A nanobody against the bacterial toxin Y4kP

The starting design was a nanobody that lay across the helices of Y4kP, a bacterial toxin, with its CDR3 running beside the toxin's first strand. The structures and binding effects described here are computed predictions that only experiments could confirm. Residues are numbered sequentially along each chain, without an antibody numbering scheme.

Target: MRVKWLRQALLDLDEIATYINADSPAIAAKVVVNIITAVSLLREQQGIGRAGRVPGTKELLVTGLPYIVPYRVKDETVQILRVYHTSRKWPNRL

Starting design: QLQLVESGGGLVQPGGSLRLSCEASGFTVSGQFSYWYRQAPGKQRELVAFISSRGLTIYADSVKGRFTISRDNAKNTVYLQMNSLRPEDTAIYYCVTLVDEGELIDTYWGKGTPVTVSS

Backbone model:
Amino acid sequence: MRVKWLRQALLDLDEIATYINADSPAIAAKVVVNIITAVSLLREQQGIGRAGRVPGTKELLVTGLPYIVPYRVKDETVQILRVYHTSRKWPNRL
Amino acid sequence: QLQLVESGGGLVQPGGSLRLSCEASGFTVSGQFSYWYRQAPGKQRELVAFISSRGLTIYADSVKGRFTISRDNAKNTVYLQMNSLRPEDTAIYYCVTLVDEGELIDTYWGKGTPVTVSS
């Protein structure tokens, strides 16, 4: 199944990478690598996320890191909606 | 039609260098996320290098200091410069680019270019 990103999800990832890299490039590398790797698993295993806070969505937990990736399956496509740090205030819609 | 074409792979001795190219057709790589990953037979895919829309570069620990990702907007091409190659770098290398299709950003994969590092 194809994986596509909402623009905001890519902006989230870019902001995370830029912010962390300013202080700790090694940590930024680990975070980016693990998030992209986790998202790539959804190509083959769309059901590995938990039920999301927004109806019709699921949430992929990034193993070992405080990041969550909300996604949905629509039109036979996995759509990556956002990338959140678990301690951040989440919007009530995605 | 949209496609990515990788080139520059081949056989090289340990300690050698290769430069992989990933040329895009039908879309631009400027302002887009691009990355390389590799897959050896029987192994899981491994992200190698990433370049953000703003040009920030990120590397896996296994290649840091040896590999460099770059983007040439005039040639619509993403590069992976691989130095100090080791047998463990043997894999098929794939270029991946995220392309803005309006409402959604699509992910495009090349067909892969094989790299073999052996004496």
């Amino acid at each position: 199944m194809r994986v596509k990103w909402l623009r905001q999800a890519l902006l989230d990832l870019d902001e995370i990478a830029t912010y962390i890299n300013a202080d700790s490039p090694a940590i930024a590398a680990k975070v980016v690598v693990n998030i992209i790797t986790a998202v790539s698993l959804l190509r083959e295993q769309q059901g590995i996320g938990r039920a999301g806070r927004v109806p019709g969505t699921k949430e992929l937990l990034v193993t070992g890191l405080p990041y969550i990736v909300p996604y949905r399956v629509k039109d036979e496509t996995v759509q990556i909606l956002r990338v959140y740090h678990t301690s951040r205030k989440w919007p009530n819609r995605l | 039609q949209l496609q990515l074409v990788e080139s520059g792979g081949g056989l090289v001795q340990p300690g050698g260098s290769l430069r992989l190219s990933c040329e895009a057709s039908g879309f631009t790589v400027s302002g887009q996320f691009s990355y390389w990953y590799r897959q050896a037979p029987g192994k899981q895919r491994e992200l190698v290098a990433f370049i953000s829309s703003r040009g920030l570069t990120i590397y896996a620990d296994s290649v840091k200091g040896r590999f460099t990702i770059s983007r040439d907007n005039a040639k619509n091409t993403v590069y992976l410069q691989m130095n100090s190659l080791r047998p463990e770098d043997t894999a098929i290398y794939y270029c991946v680019t995220l392309v803005d299709e309006g409402e959604l950003i699509d992910t495009y994969w090349g067909k892969g270019t094989p790299v073999t590092v052996s004496s």

In the binder's CDR3, I105 and T107 hydrogen-bonded to the backbone of target W5 and V3, while D100, E101 and D106 formed salt bridges with target R7, K4 and R2, respectively. Binder F33 and L56 rested on the helix carrying target L10 through N21. Binder Y35, L47, F50 and I58 covered a hydrophobic stretch of the next helix, around target V32 and I36.

The first candidate, I58V, had weaker predicted binding. In CDR2, the isoleucine had rested against target A28, A29 and V32. Valine is a carbon shorter and may have reached that patch less well, but no reliable bound structure emerged to check this.

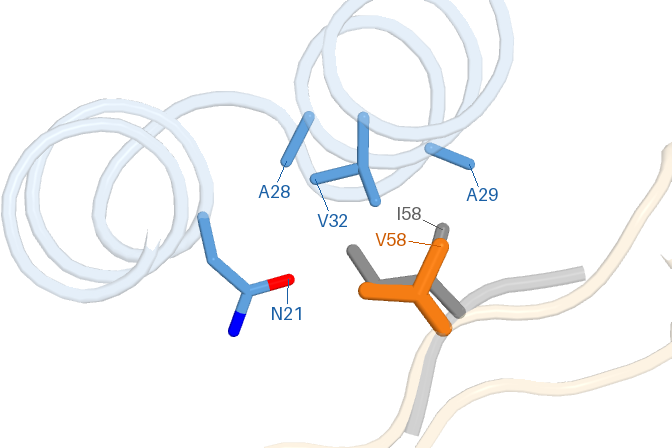
I58V near target N21, A28, A29 and V32, with the old side chain gray, the new one orange and target residues blue. These views use one predicted model apiece and draw its polar contacts as dashes; the text counts only contacts that most of the models share.

Pairing I58F with L98Q left predicted affinity about the same, so the start remained the working design. The phenylalanine kept the isoleucine's partners and added target A17, while the glutamine in CDR3 held target L10 but lost W5. Binder R54 also gained a hydrogen bond to target T18. Gains and losses may have cancelled.

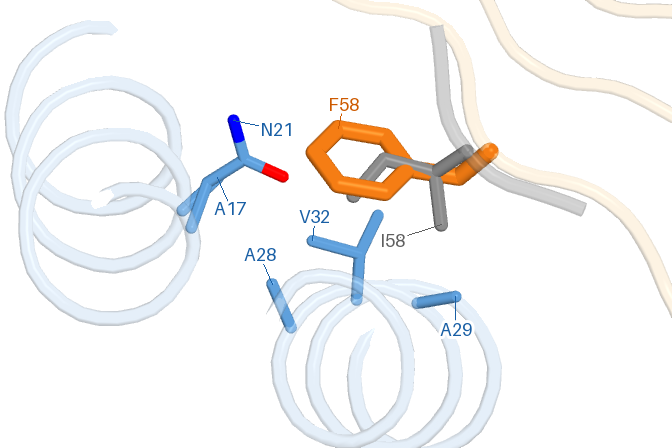
I58F beside target A17, N21, A28, A29 and V32.

The candidate carrying Y35I and D100W ranked lower. It removed both a tyrosine that covered target I36 and a carboxylate that paired with target R7. The complex could not be modelled with confidence, and either loss could have mattered.

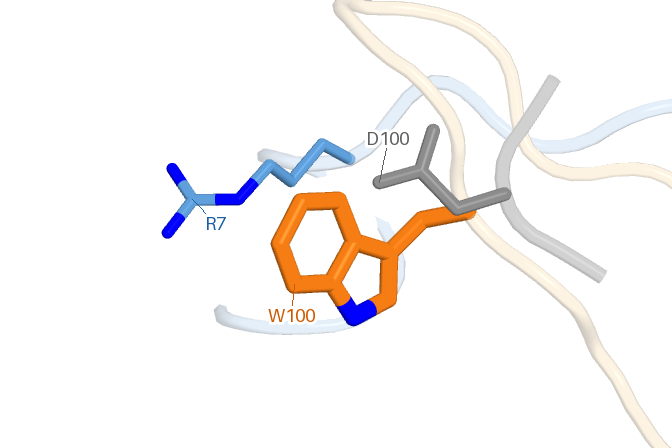
D100W next to target R7.

F33P raised predicted affinity and entered the working design. The phenylalanine in CDR1 had touched target L10, L13 and D14, whereas proline made no lasting contact, and binder I58 also slipped off target A28. The contacts do not explain the gain, although proline's restricted backbone might have favored a useful loop shape.

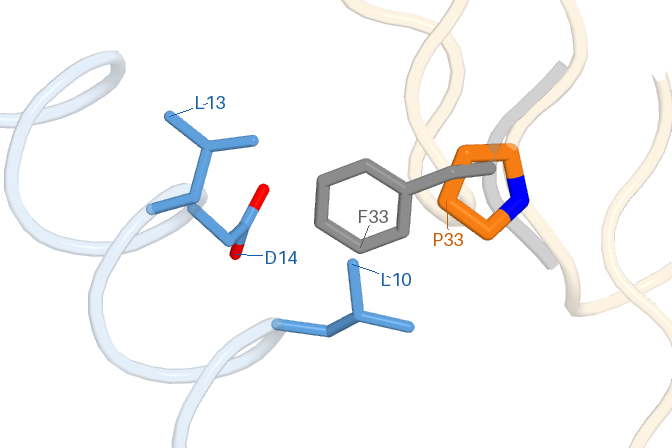
F33P with target L10, L13 and D14.

With S53R and L98Y, predicted binding was stronger, and both were kept. Serine had made no consistent contact from CDR2, but the long, positive arginine reached target D14 to form a salt bridge. The leucine by then touched only target L10, while the broader tyrosine ring covered W5 as well. Either substitution, or both, could have helped.

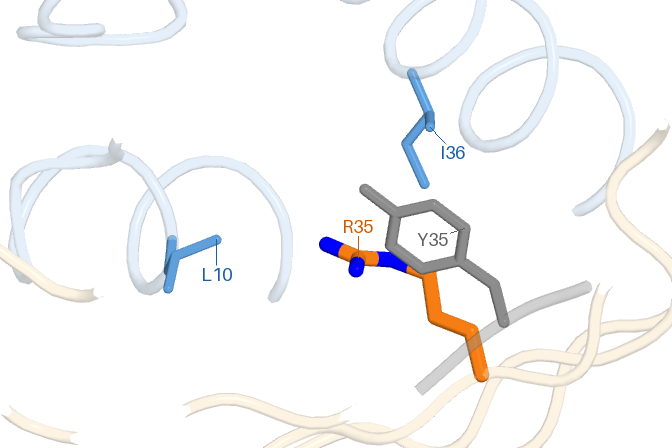
L98Y beside target W5 and L10.

F50N with E101D ranked far lower. Binder F50 had covered target V32 and I36, a greasy surface ill suited to a small polar asparagine, and binder E101 had paired with target K4. No dependable placement was found for this candidate, so its new contacts were unknown.

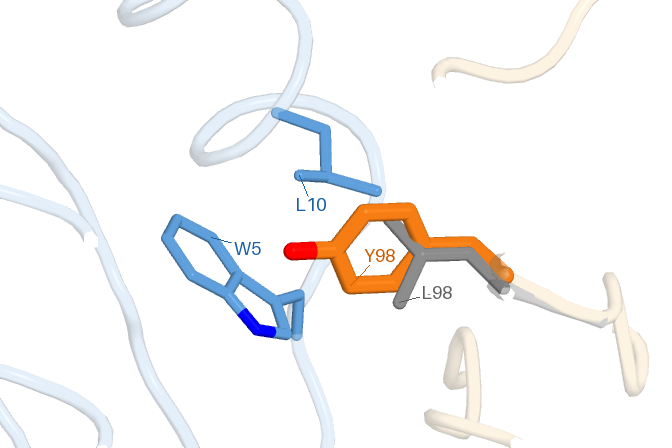
F50N with target L13, V32 and I36.

Predicted affinity was much lower for Y98T with D106H. Threonine lost target W5 and only grazed L10, while histidine stayed against target K4 but gave up the salt bridge to R2. A new backbone hydrogen bond between binder E103 and target R7 apparently could not compensate.

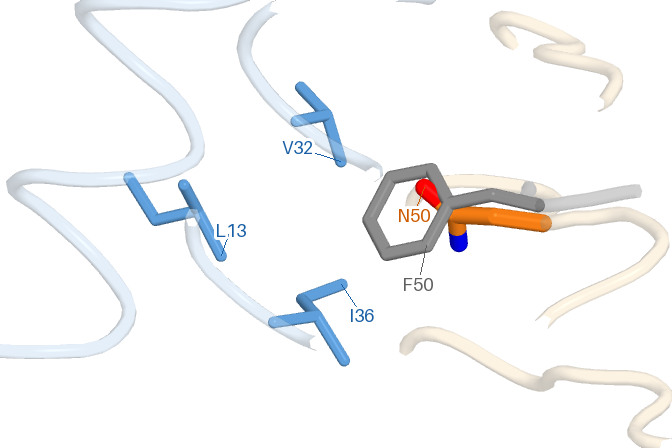
D106H and Y98T among target R2, V3, K4, W5 and L10.

Q32F and E101D made the nanobody more likely to bind, by the model, and both were carried forward. In CDR1, phenylalanine settled on target L10, where glutamine had found no regular partner. The shorter aspartate preserved the salt bridge to target K4, though binder G102 lost a backbone hydrogen bond to target R7. Extra hydrophobic cover and a repositioned charge were both plausible contributors.

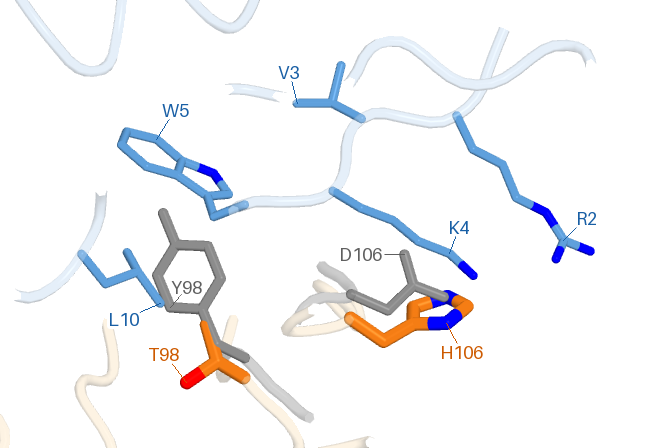

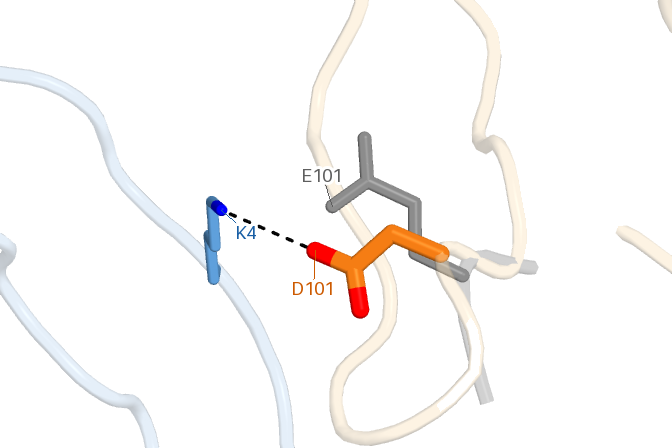

E101D next to target K4.

Combining P33W with S52D made predicted binding much weaker. Proline had only brushed target L10, and tryptophan reached target L13, D14 and V32. However, replacing a serine at the edge of target D14 with aspartate put two negative charges close together, and binder L56 lost target A17. Repulsion, crowding or both may have outweighed the added packing.

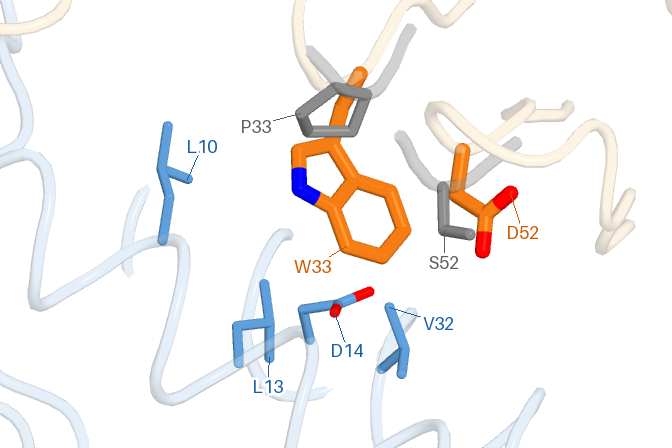
P33W and S52D with target L10, L13, D14 and V32.

The candidate with Y98L and L104D ranked far below the working design. Leucine at 98 retained target W5 but lost L10, and aspartate at 104 stayed on target K4 while losing L6 and Q79. Binder P33 gained contact with target L10, and binder R45 formed a salt bridge with target E44, but these seemingly did not offset the thinner CDR3 packing.

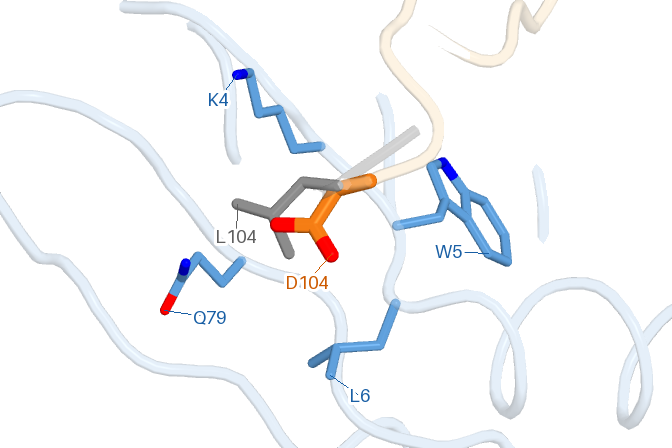
L104D beside target K4, W5, L6 and Q79.

D101W alone sharply lowered predicted affinity. The aspartate's salt bridge to target K4 disappeared, tryptophan found no stable contact in exchange, and binder I105 stopped packing against target W5. This suggested that an acid here both matched the lysine and helped seat the rest of CDR3.

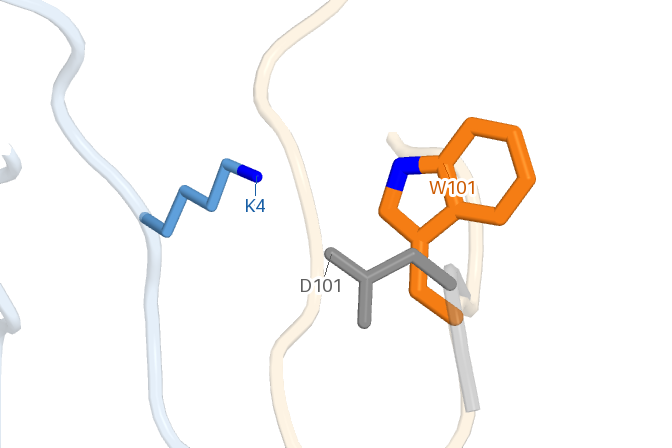
D101W with target K4.

R53S with D100P was less likely to bind, by the model. Serine hydrogen-bonded to target D14 but lacked the arginine's salt bridge and its contact with target L11. Proline kept only a glancing contact with target R7 in place of a salt bridge. Two charge pairs were thus lost, although binder R45 no longer sat near the similarly charged target R43.

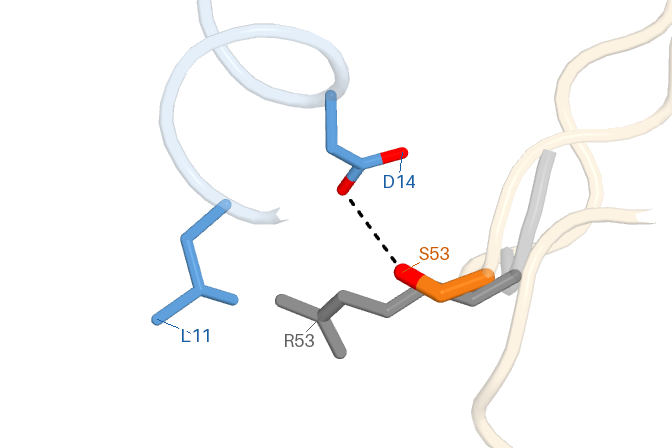
R53S beside target L11 and D14.

L56I and T107I together gave much weaker predicted binding. At 56, the differently branched side chain traded target A17 and N21 for T18. At 107, isoleucine touched target W5 but had no hydroxyl to bond with the backbone of target V3. Binder L47 also moved from target I36 to V33, and binder I58 picked up target A28, suggesting a wider shift in fit.

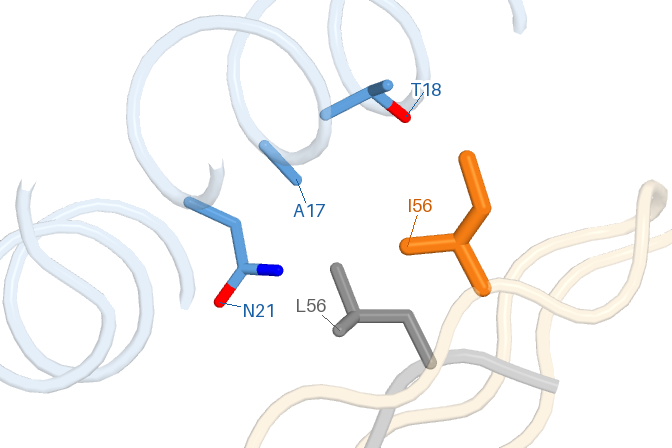
L56I near target A17, T18 and N21.

F32Q with I105Q ranked much lower. Glutamine at 32 scarcely reached target L10, which the ring had covered, whereas glutamine at 105 kept the backbone bond to target W5 and the contacts with W5, R7 and L10. A polar amide may suit that largely nonpolar site poorly even when it fits. Elsewhere, binder S52 and E103 gained hydrogen bonds, but the salt bridges from binder R53 to target D14 and binder D101 to target K4 were lost.

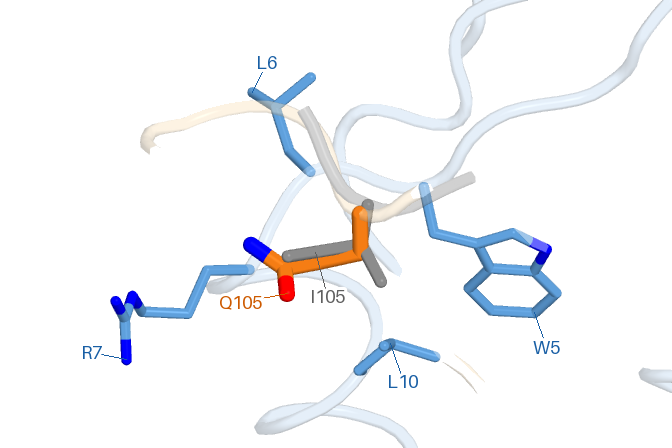
I105Q among target W5, L6, R7 and L10.

Predicted affinity was lower with F32M and D101M. Methionine at 32 left target L10 and merely skimmed R7, while methionine at 101 had no charge to offer target K4 and found no other steady partner. Their separate costs could not be told apart.

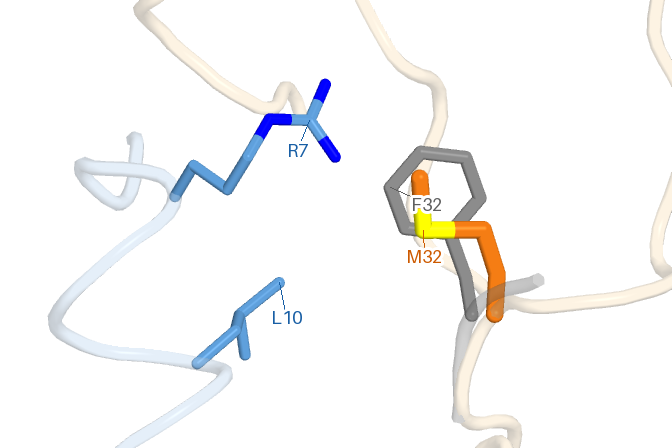
F32M with target R7 and L10.

I58L with D101F ranked lower. Leucine kept target A29 and V32 and added A28, but phenylalanine offered nothing in place of the salt bridge to target K4. Despite new contacts from binder L47 and R54, the hold on the strand appeared looser, as binder I105 lost its packing against target W5 and binder T107 its bond to target V3.

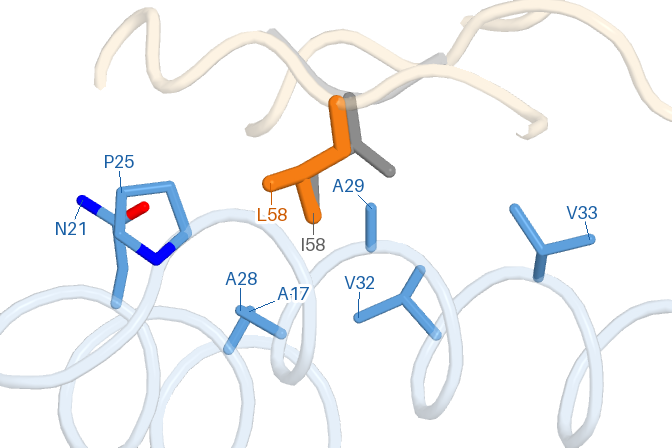
I58L near target A17, N21, P25, A28, A29, V32 and V33.

R53W on its own made predicted binding far weaker. Tryptophan lay against target L11 and D14 as arginine had, but formed a hydrogen bond to D14 instead of a salt bridge. Since the packing partners were unchanged, the positive charge was probably what mattered.

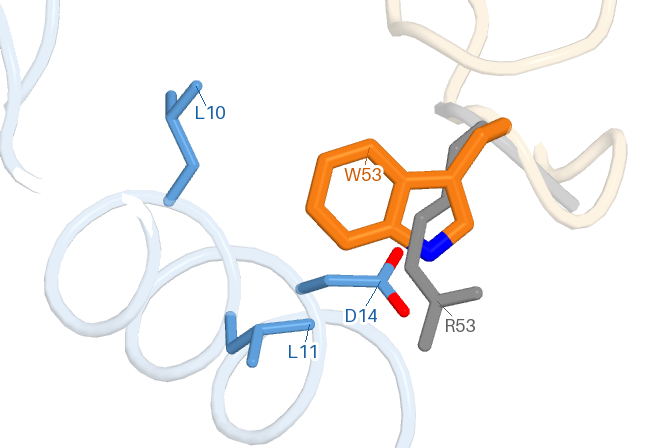
R53W beside target L10, L11 and D14.

The best design overall carried Q32F, F33P, S53R, L98Y and E101D. It ranked far higher than the start, and its interface was predicted with moderate confidence.

Final design: QLQLVESGGGLVQPGGSLRLSCEASGFTVSGFPSYWYRQAPGKQRELVAFISRRGLTIYADSVKGRFTISRDNAKNTVYLQMNSLRPEDTAIYYCVTYVDDGELIDTYWGKGTPVTVSS

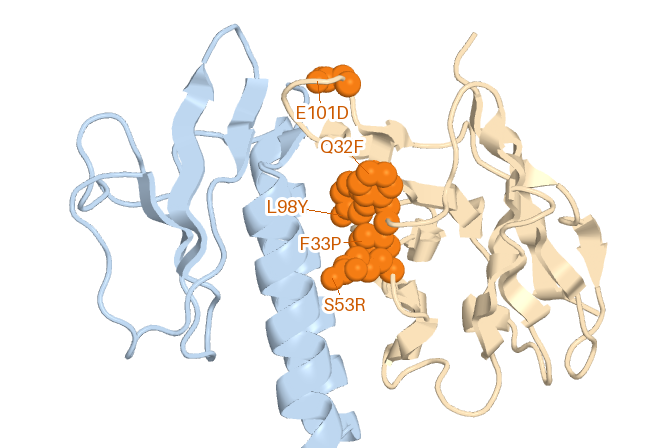
The final complex, with the target pale blue, the binder pale orange and side chains that differ from the start as orange spheres.

The predictions favored a binder that matches two oppositely charged regions of Y4kP and covers the hydrophobic surface beside them. Along the basic first strand, that meant acids at binder 100, 101 and 106 facing target R7, K4 and R2, with binder L104 packing alongside and I105 and T107 bonding to the target backbone. At target D14 and E15, it meant the positive charges of binder R53 and R54. Aromatic rings at binder 32 and 98 covered target L10, the latter also reaching W5, while binder Y35, Y37, L47, F50, L56 and I58 spread over the helices. Proline was preferred at 33 despite making little contact.

Single substitutions gave the clearest support for P33, R53, I58 and an acid at 101; the other preferences rest on paired changes or modelled contacts alone. The predictions argued against trading salt bridges for bulk, placing an acid beside target D14, or shrinking the side chains over the hydrophobic patches.